A nanobody against a PTS EIIA protein

The target was a PTS EIIA type-2 domain-containing protein from Novibacillus thermophilus, possibly just one domain of it.

Target sequence: MLEDVLAPELIKLDVEVENWQEAVRQAGQLLIDHNHVEPRYVDAMVRMVEENGPYIVIDQGVAMPHARPEDGVKSLGLSLLRLSNPVNFGHDKNDPVKLVICLSSVDAEMHLNALRQLASILSDNENKQILLTGGKEAILEKVQEVSQI

Starting nanobody: QVQLVESGGGLVQAGDSLTLSCAASGRTDSLKSMGWFRQHPGKEREFVASIILKDGDTYYADSVKGRFTISRDDVKNMVYLQMNSLKPEDTAVYYCAASLFGNSIKFVGDVAYWGQGTQVTVSS

Computed backbone of the complex, before any changes:
Amino acid sequence: MLEDVLAPELIKLDVEVENWQEAVRQAGQLLIDHNHVEPRYVDAMVRMVEENGPYIVIDQGVAMPHARPEDGVKSLGLSLLRLSNPVNFGHDKNDPVKLVICLSSVDAEMHLNALRQLASILSDNENKQILLTGGKEAILEKVQEVSQI
Amino acid sequence: QVQLVESGGGLVQAGDSLTLSCAASGRTDSLKSMGWFRQHPGKEREFVASIILKDGDTYYADSVKGRFTISRDDVKNMVYLQMNSLKPEDTAVYYCAASLFGNSIKFVGDVAYWGQGTQVTVSS
Repeated sequence: MLEDVLAPELIKLDVEVENWQEAVRQAGQLLIDHNHVEPRYVDAMVRMVEENGPYIVIDQGVAMPHARPEDGVKSLGLSLLRLSNPVNFGHDKNDPVKLVICLSSVDAEMHLNALRQLASILSDNENKQILLTGGKEAILEKVQEVSQI
Repeated sequence: QVQLVESGGGLVQAGDSLTLSCAASGRTDSLKSMGWFRQHPGKEREFVASIILKDGDTYYADSVKGRFTISRDDVKNMVYLQMNSLKPEDTAVYYCAASLFGNSIKFVGDVAYWGQGTQVTVSS
């Protein structure tokens, strides 16, 4: 459940970055700092985008970087980084990105459940706006609300 | 819940054409992209083709470009894979796949829902 892994320390708002690589690394650093992933997981996330294009830009303005469990995942983790100035990942339609949500998953069932809950939030424009403009408490409350439905 | 049901598989000769269909039912308004993967015996599922439902953009694996065409019928909630100039190496179980996000489905980890699979066998 997303509510069990998203904590205030995993949310960083209104961050300035120079490029998408820095955004991914900062979002991934939150997972490193909370012992969800090894540092090489963050390197893998950046490499996957470089090698495969910006496939992780999943919605207008939203990227969900992730790599494979064997790339250093220790546990299910979720971090949320909101940028003050959006950056381009190179996606034809969904750039620029303001919201970077890093996911680490140890198994497919947890991964799918996290994807479903995130999709539910992003599909509702009012809920998406809470992520784009709200404070940490509002974000955590919305994630908890969606996870229980 | 979303259910995906494939049809149209079968045994064909090299050089033949075949159309696979995927019917989506349930809460299909949550789907943002759909596509096809295939699985050769003893191998992992590999990406074949995908379509972004909002704008109709299509993507193909290099091995099928120019031979396969993905399309959709929004009214019927159907996605099709037209397979032309089939080769024995196209023999596989073909799976319909759907995602909750508007990006191209290139990896198994991007897929939220799978169909049951339909066998395509191409004899030489």

The site combined helical residues, including Leu115, Arg116 and Ala119, with loops carrying Tyr55, Ile58, His66 and His91 to Asn94. The nanobody approached it mainly through CDR3, while Asp55 and Asp57 of its CDR2 formed salt bridges with target Lys93. Numbering ran sequentially along each chain, without an antibody scheme.

Every structure and outcome here was computed, and none rested on a binding measurement. Each trial mutated the working design, meaning the best nanobody so far, and was compared with it.

Trial 1. Isoleucine went in place of Asn103, a CDR3 residue that hydrogen-bonded to the target's Tyr55 backbone and lay against its Ile58. The variant came out level in the prediction and was not kept. Isoleucine retained only the Ile58 contact, and the neighbouring Gly102 lost its backbone bond to the target, apparently at little net cost.

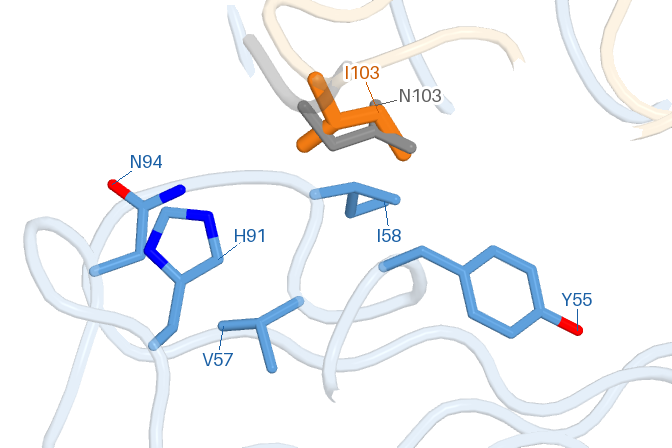
Isoleucine in place of Asn103 near target Tyr55 and Ile58, with the old side chain gray, the new one orange and target residues blue. Each close-up shows one of several predicted models, with close polar atoms joined by dashes; some don't hold up in repeat predictions, and the text doesn't count them.

Trial 2. Tyrosine was tried in place of Phe101, whose ring sat among the target's Ile58, Leu115, Leu118 and Ala119. This came out behind in the prediction. Tyrosine hydrogen-bonded to the backbone of Leu115 and Ala119 but lost Leu118. In such greasy surroundings, the new bonds probably did not repay the cost of stripping water from a hydroxyl.

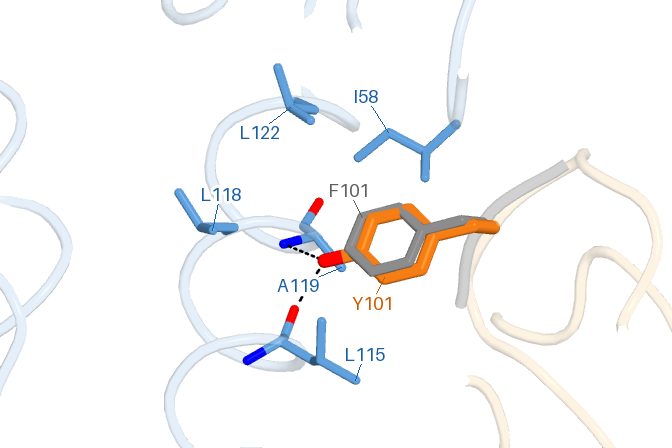
Tyrosine in place of Phe101, with target Ile58, Leu115, Leu118 and Ala119.

Trial 3. With methionine in place of Val111, which only grazed target Leu112, the prediction showed no real change, and valine stayed. Methionine also just brushed Leu112, suggesting that extra length gained little at this edge of the interface.

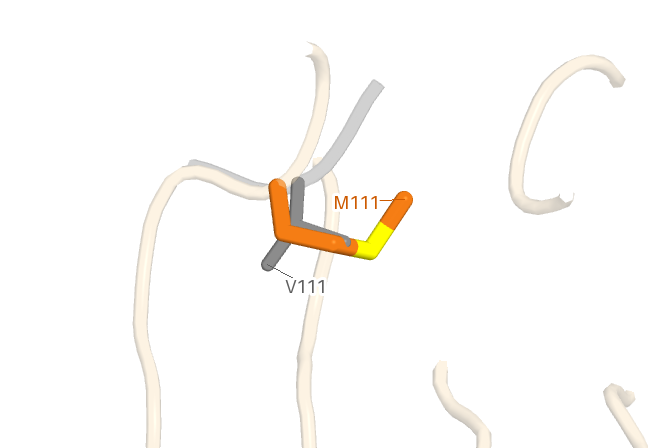
Methionine in place of Val111, with no target residue close enough to draw.

Trial 4. Valine went in place of Gly102, which shared a backbone hydrogen bond with target Ile58. The two designs came out even in the prediction, so glycine remained. Valine lost that bond and skimmed Ile58 and Asn94, while binder Asp110 gained a hydrogen bond to target His111, perhaps offsetting the loss.

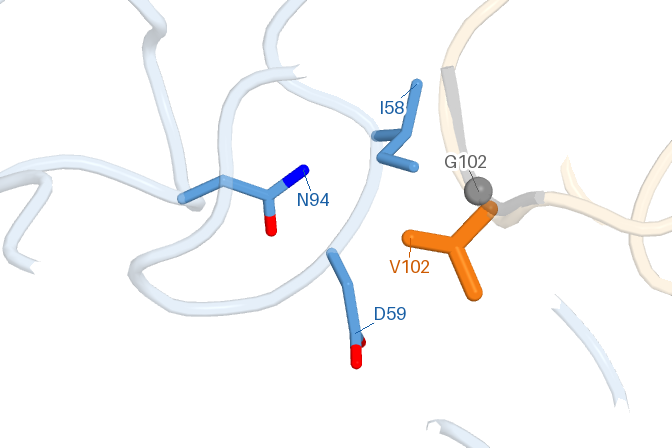
Valine in place of Gly102, beside target Ile58, Asp59 and Asn94.

Trial 5. Two mutations came together: serine in place of Asn103, which met the target's Tyr55 backbone and Ile58, and leucine in place of Asp110, which lightly touched its Tyr55 and His66. The pair came out ahead in the prediction and became the working design. Serine hydrogen-bonded to His91 and the backbone of Tyr55 and Val57, while leucine rested against His66. Binder Lys106 settled onto Tyr55, though Phe101 lost target Leu118. A closer polar fit and added nonpolar contact may both have helped, but neither mutation was tested alone.

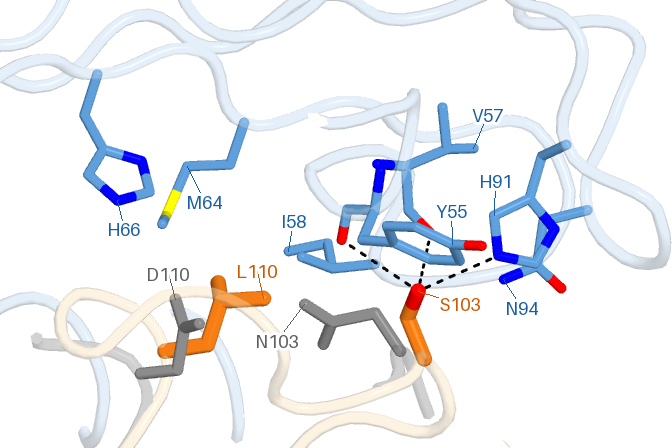
Serine in place of Asn103 and leucine in place of Asp110, with target Tyr55, Val57, His66 and His91.

Trial 6. Next came glutamine in place of Ser103, the hydrogen-bond partner of the target's Tyr55, Val57 and His91. It fell behind in the prediction. Glutamine lay against Tyr55 and His91 and kept the His91 bond, but lost the bonds to the backbone. It was probably too long to place its polar group where serine's had been.

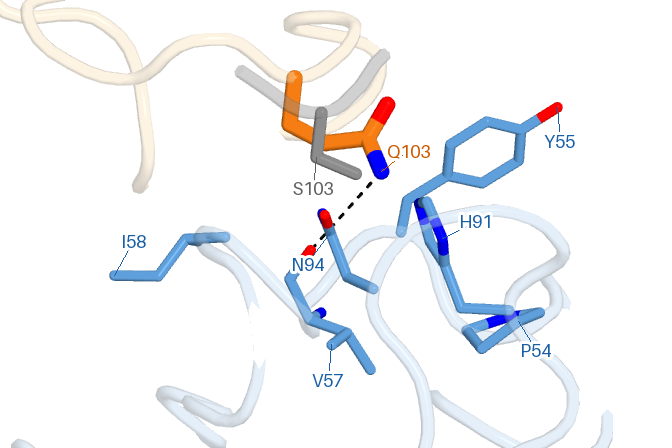
Glutamine in place of Ser103, among target Tyr55, Val57 and His91.

Trial 7. Serine in place of Gly102, the backbone partner of target Ile58, was paired with aspartate in place of Leu110, which leaned on target His66. Together they came out behind in the prediction. Ser102 lost the backbone bond, Asp110 hydrogen-bonded to His66, and binder Lys106 left target Tyr55. Since valine at 102 had lost the same bond harmlessly, suspicion fell on removing leucine, though the pairing left that unproven.

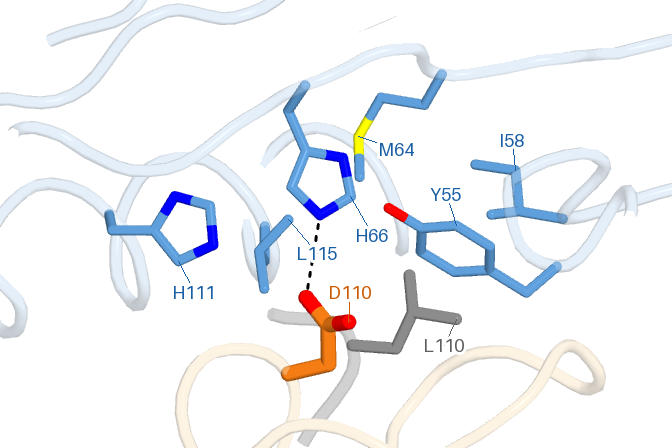
Aspartate in place of Leu110, near target Tyr55, Met64 and His66.

Trial 8. Phenylalanine went in place of Tyr113, at the end of CDR3 and in faint contact with target Arg116. The prediction was essentially unchanged, and tyrosine was retained. The new ring only brushed target Leu112, so the hydroxyl seemed to matter little.

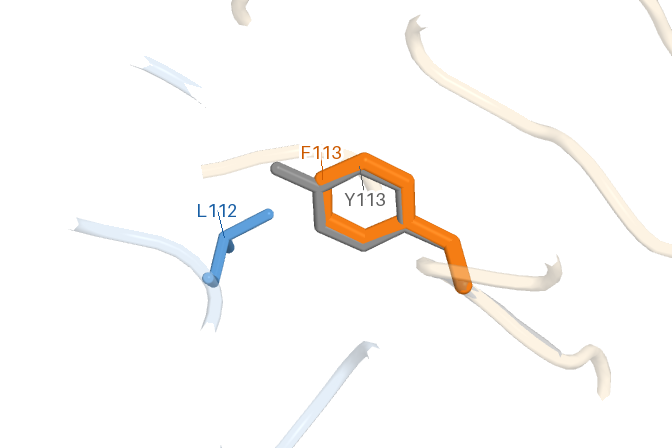
Phenylalanine in place of Tyr113 near target Leu112, with the old binder laid onto the new pose.

Trial 9. Proline was put in place of Ser103, with its hydrogen bonds to the target's His91 and the backbone of Tyr55 and Val57. In the prediction, proline came out behind. It lay against Tyr55 and Ile58 but made none of serine's bonds, which likely explained the setback. Isoleucine had been tolerated here, but it had replaced the less well connected asparagine.

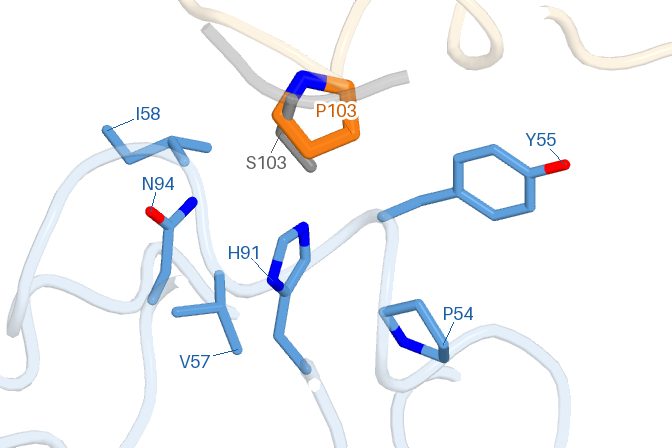
Proline in place of Ser103, with target Tyr55, Val57, Ile58 and His91.

Trial 10. This trial combined threonine in place of Leu100, which lay against the target's Arg116 and Ala119, with phenylalanine in place of Leu110, beside its His66. The result was far behind in the prediction, and the pose shifted. Phe110 reached Ile58, Met64 and His66, but Thr100 hardly met Ala119, and binder Phe101 lost target Leu115. New polar contacts elsewhere did not compensate. A weakened hold on the helix, a ring too bulky for the original pose, or both could have been responsible.

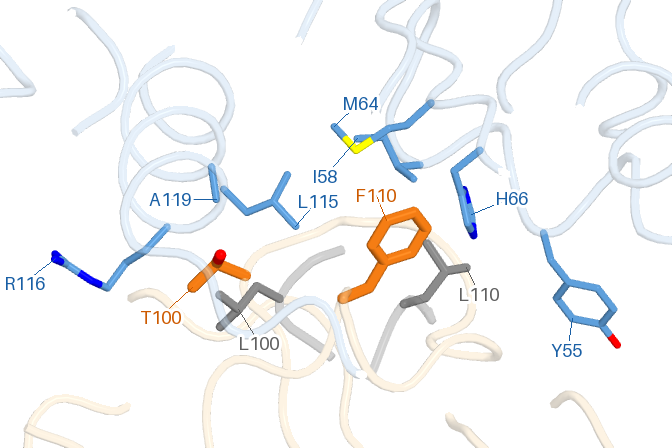
Threonine in place of Leu100 and phenylalanine in place of Leu110, with target Met64, His66, Arg116 and Ala119.

Trial 11. Threonine in place of Lys106, which lay along target Tyr55, came out behind in the prediction. Threonine scarcely reached the ring, and binder Ser103 lost its bond to that tyrosine's backbone. Lysine's long hydrocarbon stem probably supplied packing that a short side chain could not.

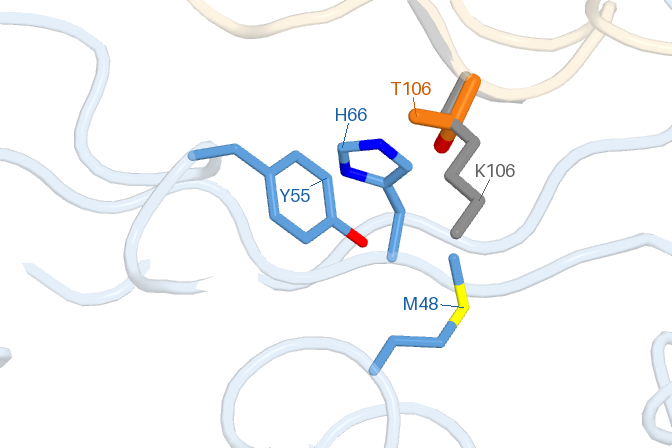
Threonine in place of Lys106 near target Tyr55, with the old binder laid onto the new pose.

Trial 12. Isoleucine went in place of Phe101, which nestled against the target's Ile58, Leu115 and Ala119, and glutamate in place of Leu110, on its His66. This variant came out far behind in the prediction. The nanobody could not be placed reliably, so no new contacts could be read. Disturbing both nonpolar anchors at once was a plausible cause.

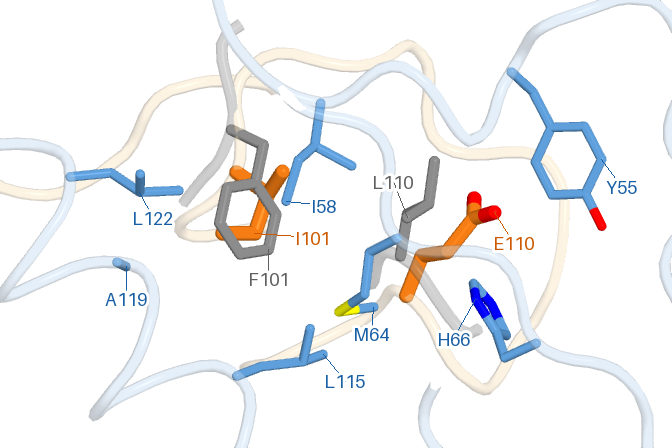
Isoleucine in place of Phe101 and glutamate in place of Leu110, with target Ile58, His66, Leu115 and Ala119.

Trial 13. Leucine in place of Phe101, on that same hydrophobic patch, was joined by isoleucine in place of Tyr113, which grazed target Arg116. The prediction put them far behind, in an altered pose. Leu101 kept target Ile58 and Ala119 but missed Leu115, Ile113 found no lasting partner, and binder Leu100 lost Ala119. Leucine may have underfilled the patch, although the second mutation could also have contributed.

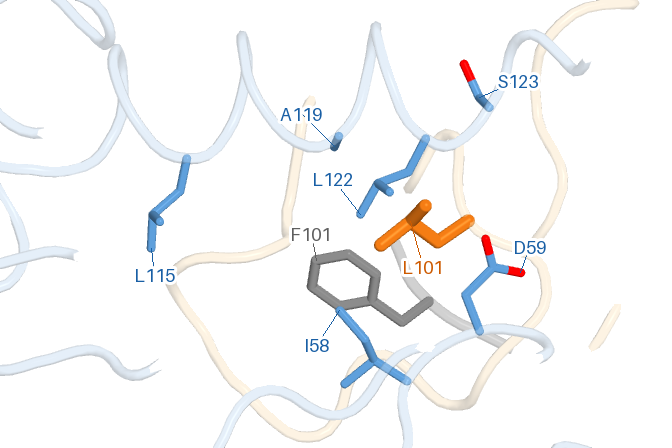
Leucine in place of Phe101, near target Ile58, Leu115 and Ala119.

Trial 14. Isoleucine in place of Phe101, the ring facing target Ile58, Leu115 and Ala119, was combined with leucine in place of Ser104, which touched target Tyr55. The design came out far behind in the prediction, and the nanobody moved. Ile101 kept those partners and added Met64, but Leu104 made no stable contact. Binder Leu100 lost Ala119, and Phe107 traded Tyr55 for His66. Either mutation might have unseated the loop.

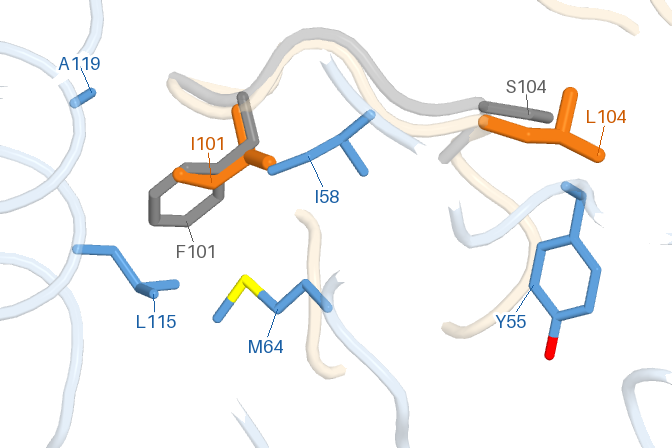
Isoleucine in place of Phe101 and leucine in place of Ser104 near target Tyr55, Ile58 and Leu115, with the old binder laid onto the new pose.

Trial 15. Glutamate went in place of Tyr113, at the fringe of target Arg116. It came out behind in the prediction, even though it formed a salt bridge with that arginine. The contacts did not explain this. Perhaps the aromatic ring, which phenylalanine had preserved, supported CDR3 itself.

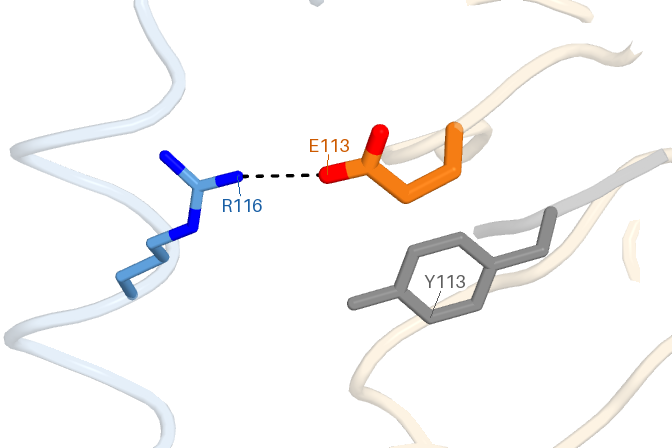
Glutamate in place of Tyr113, beside target Arg116.

Trial 16. Arginine was tried in place of Gly102, whose backbone bonded to target Ile58. It came out ahead in the prediction and joined the working design. Arginine preserved that bond, formed a salt bridge with target Asp59, and added a hydrogen bond from its own backbone to Asn94. Unlike valine or serine, it could reach and complement the acid, the likely source of the gain.

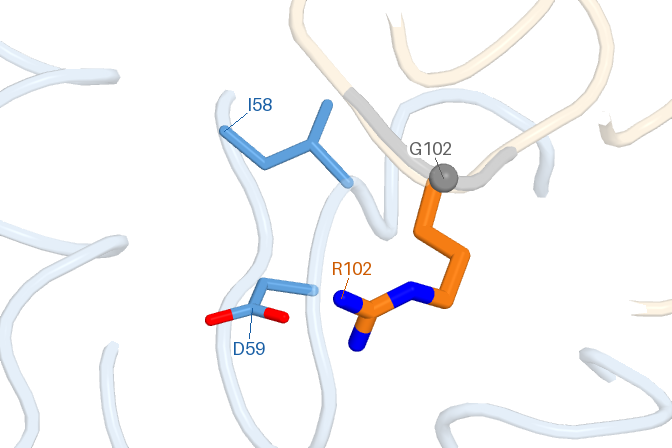
Arginine in place of Gly102, with target Ile58 and Asp59.

Trial 17. Valine went in place of Ile105, a CDR3 residue with no persistent target contact. This small change came out far behind in the prediction. Valine made no lasting contact either, so the interface offered no explanation. Isoleucine may have braced the loop from within.

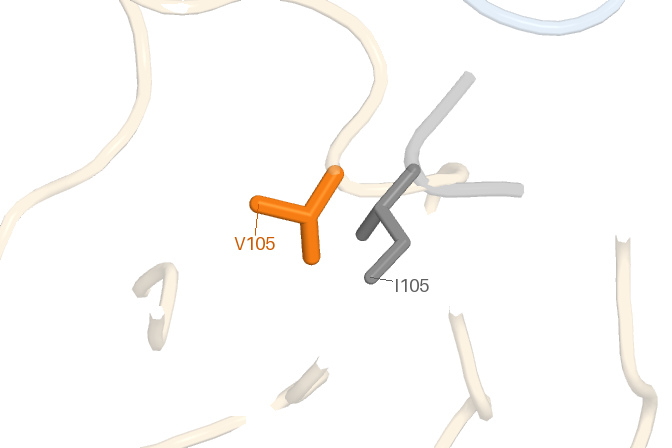
Valine in place of Ile105, with no target residue close enough to draw.

Trial 18. Arginine in place of Ile52, a CDR2 residue without a regular partner on the target, came out far behind in the prediction. Its positive charge sat close to target Lys93, binder Asp57 lost its salt bridge to that lysine, and Arg102 lost its bond to target Asn94. Repulsion between like charges probably disturbed this corner.

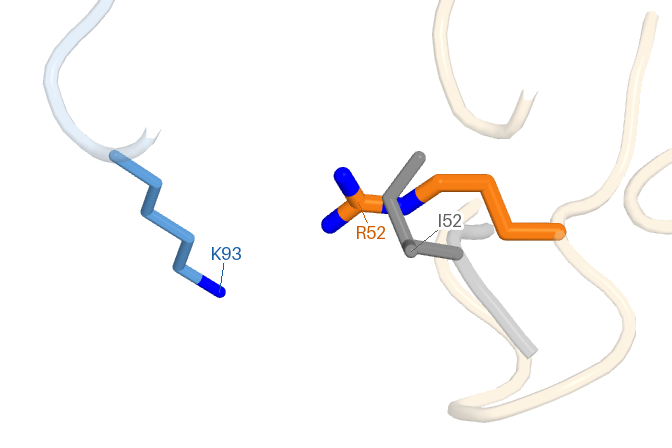
Arginine in place of Ile52, near target Lys93.

The best design overall was that of trial 16, carrying Arg102, Ser103 and Leu110. It came out far ahead of the start in the prediction, with moderate confidence in its modelled interface.

Final nanobody: QVQLVESGGGLVQAGDSLTLSCAASGRTDSLKSMGWFRQHPGKEREFVASIILKDGDTYYADSVKGRFTISRDDVKNMVYLQMNSLKPEDTAVYYCAASLFRSSIKFVGLVAYWGQGTQVTVSS

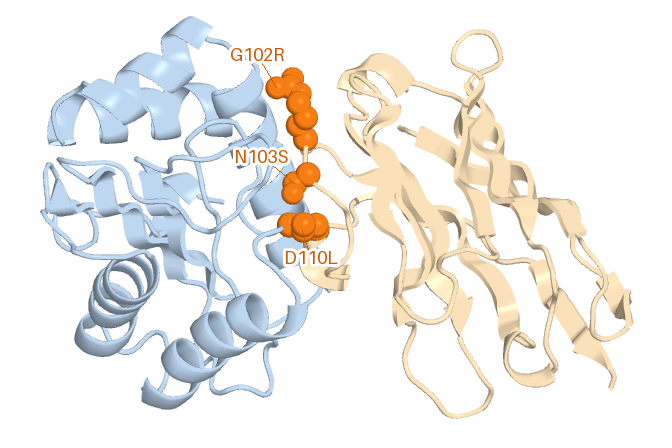
The final complex, with the target pale blue, the binder pale orange and side chains that differ from the start as orange spheres.

For this target, the predictions favored a CDR3 that combined nonpolar packing with well-placed polar groups. On the helix, that meant binder Leu100 against Arg116 and Ala119, and Phe101, with no added hydroxyl, against Leu115, Ala119 and nearby Ile58. Along the target's loops, they favored a long positive side chain at binder position 102 for Asp59, a small hydroxyl at 103 for the backbone and His91, and a long stem at 106 for Tyr55. Leucine at 110 suited His66, though it was only ever changed alongside other mutations. Binder Phe107 and the CDR2 aspartates also carried contacts but were never varied.

The predictions argued against positive charge at binder position 52 near target Lys93, against shortening Ile105, and against trading the ring at 113 for an acid. An extra hydrogen bond or salt bridge did not guarantee a predicted gain, and residues that hardly touched the target were not always free to change.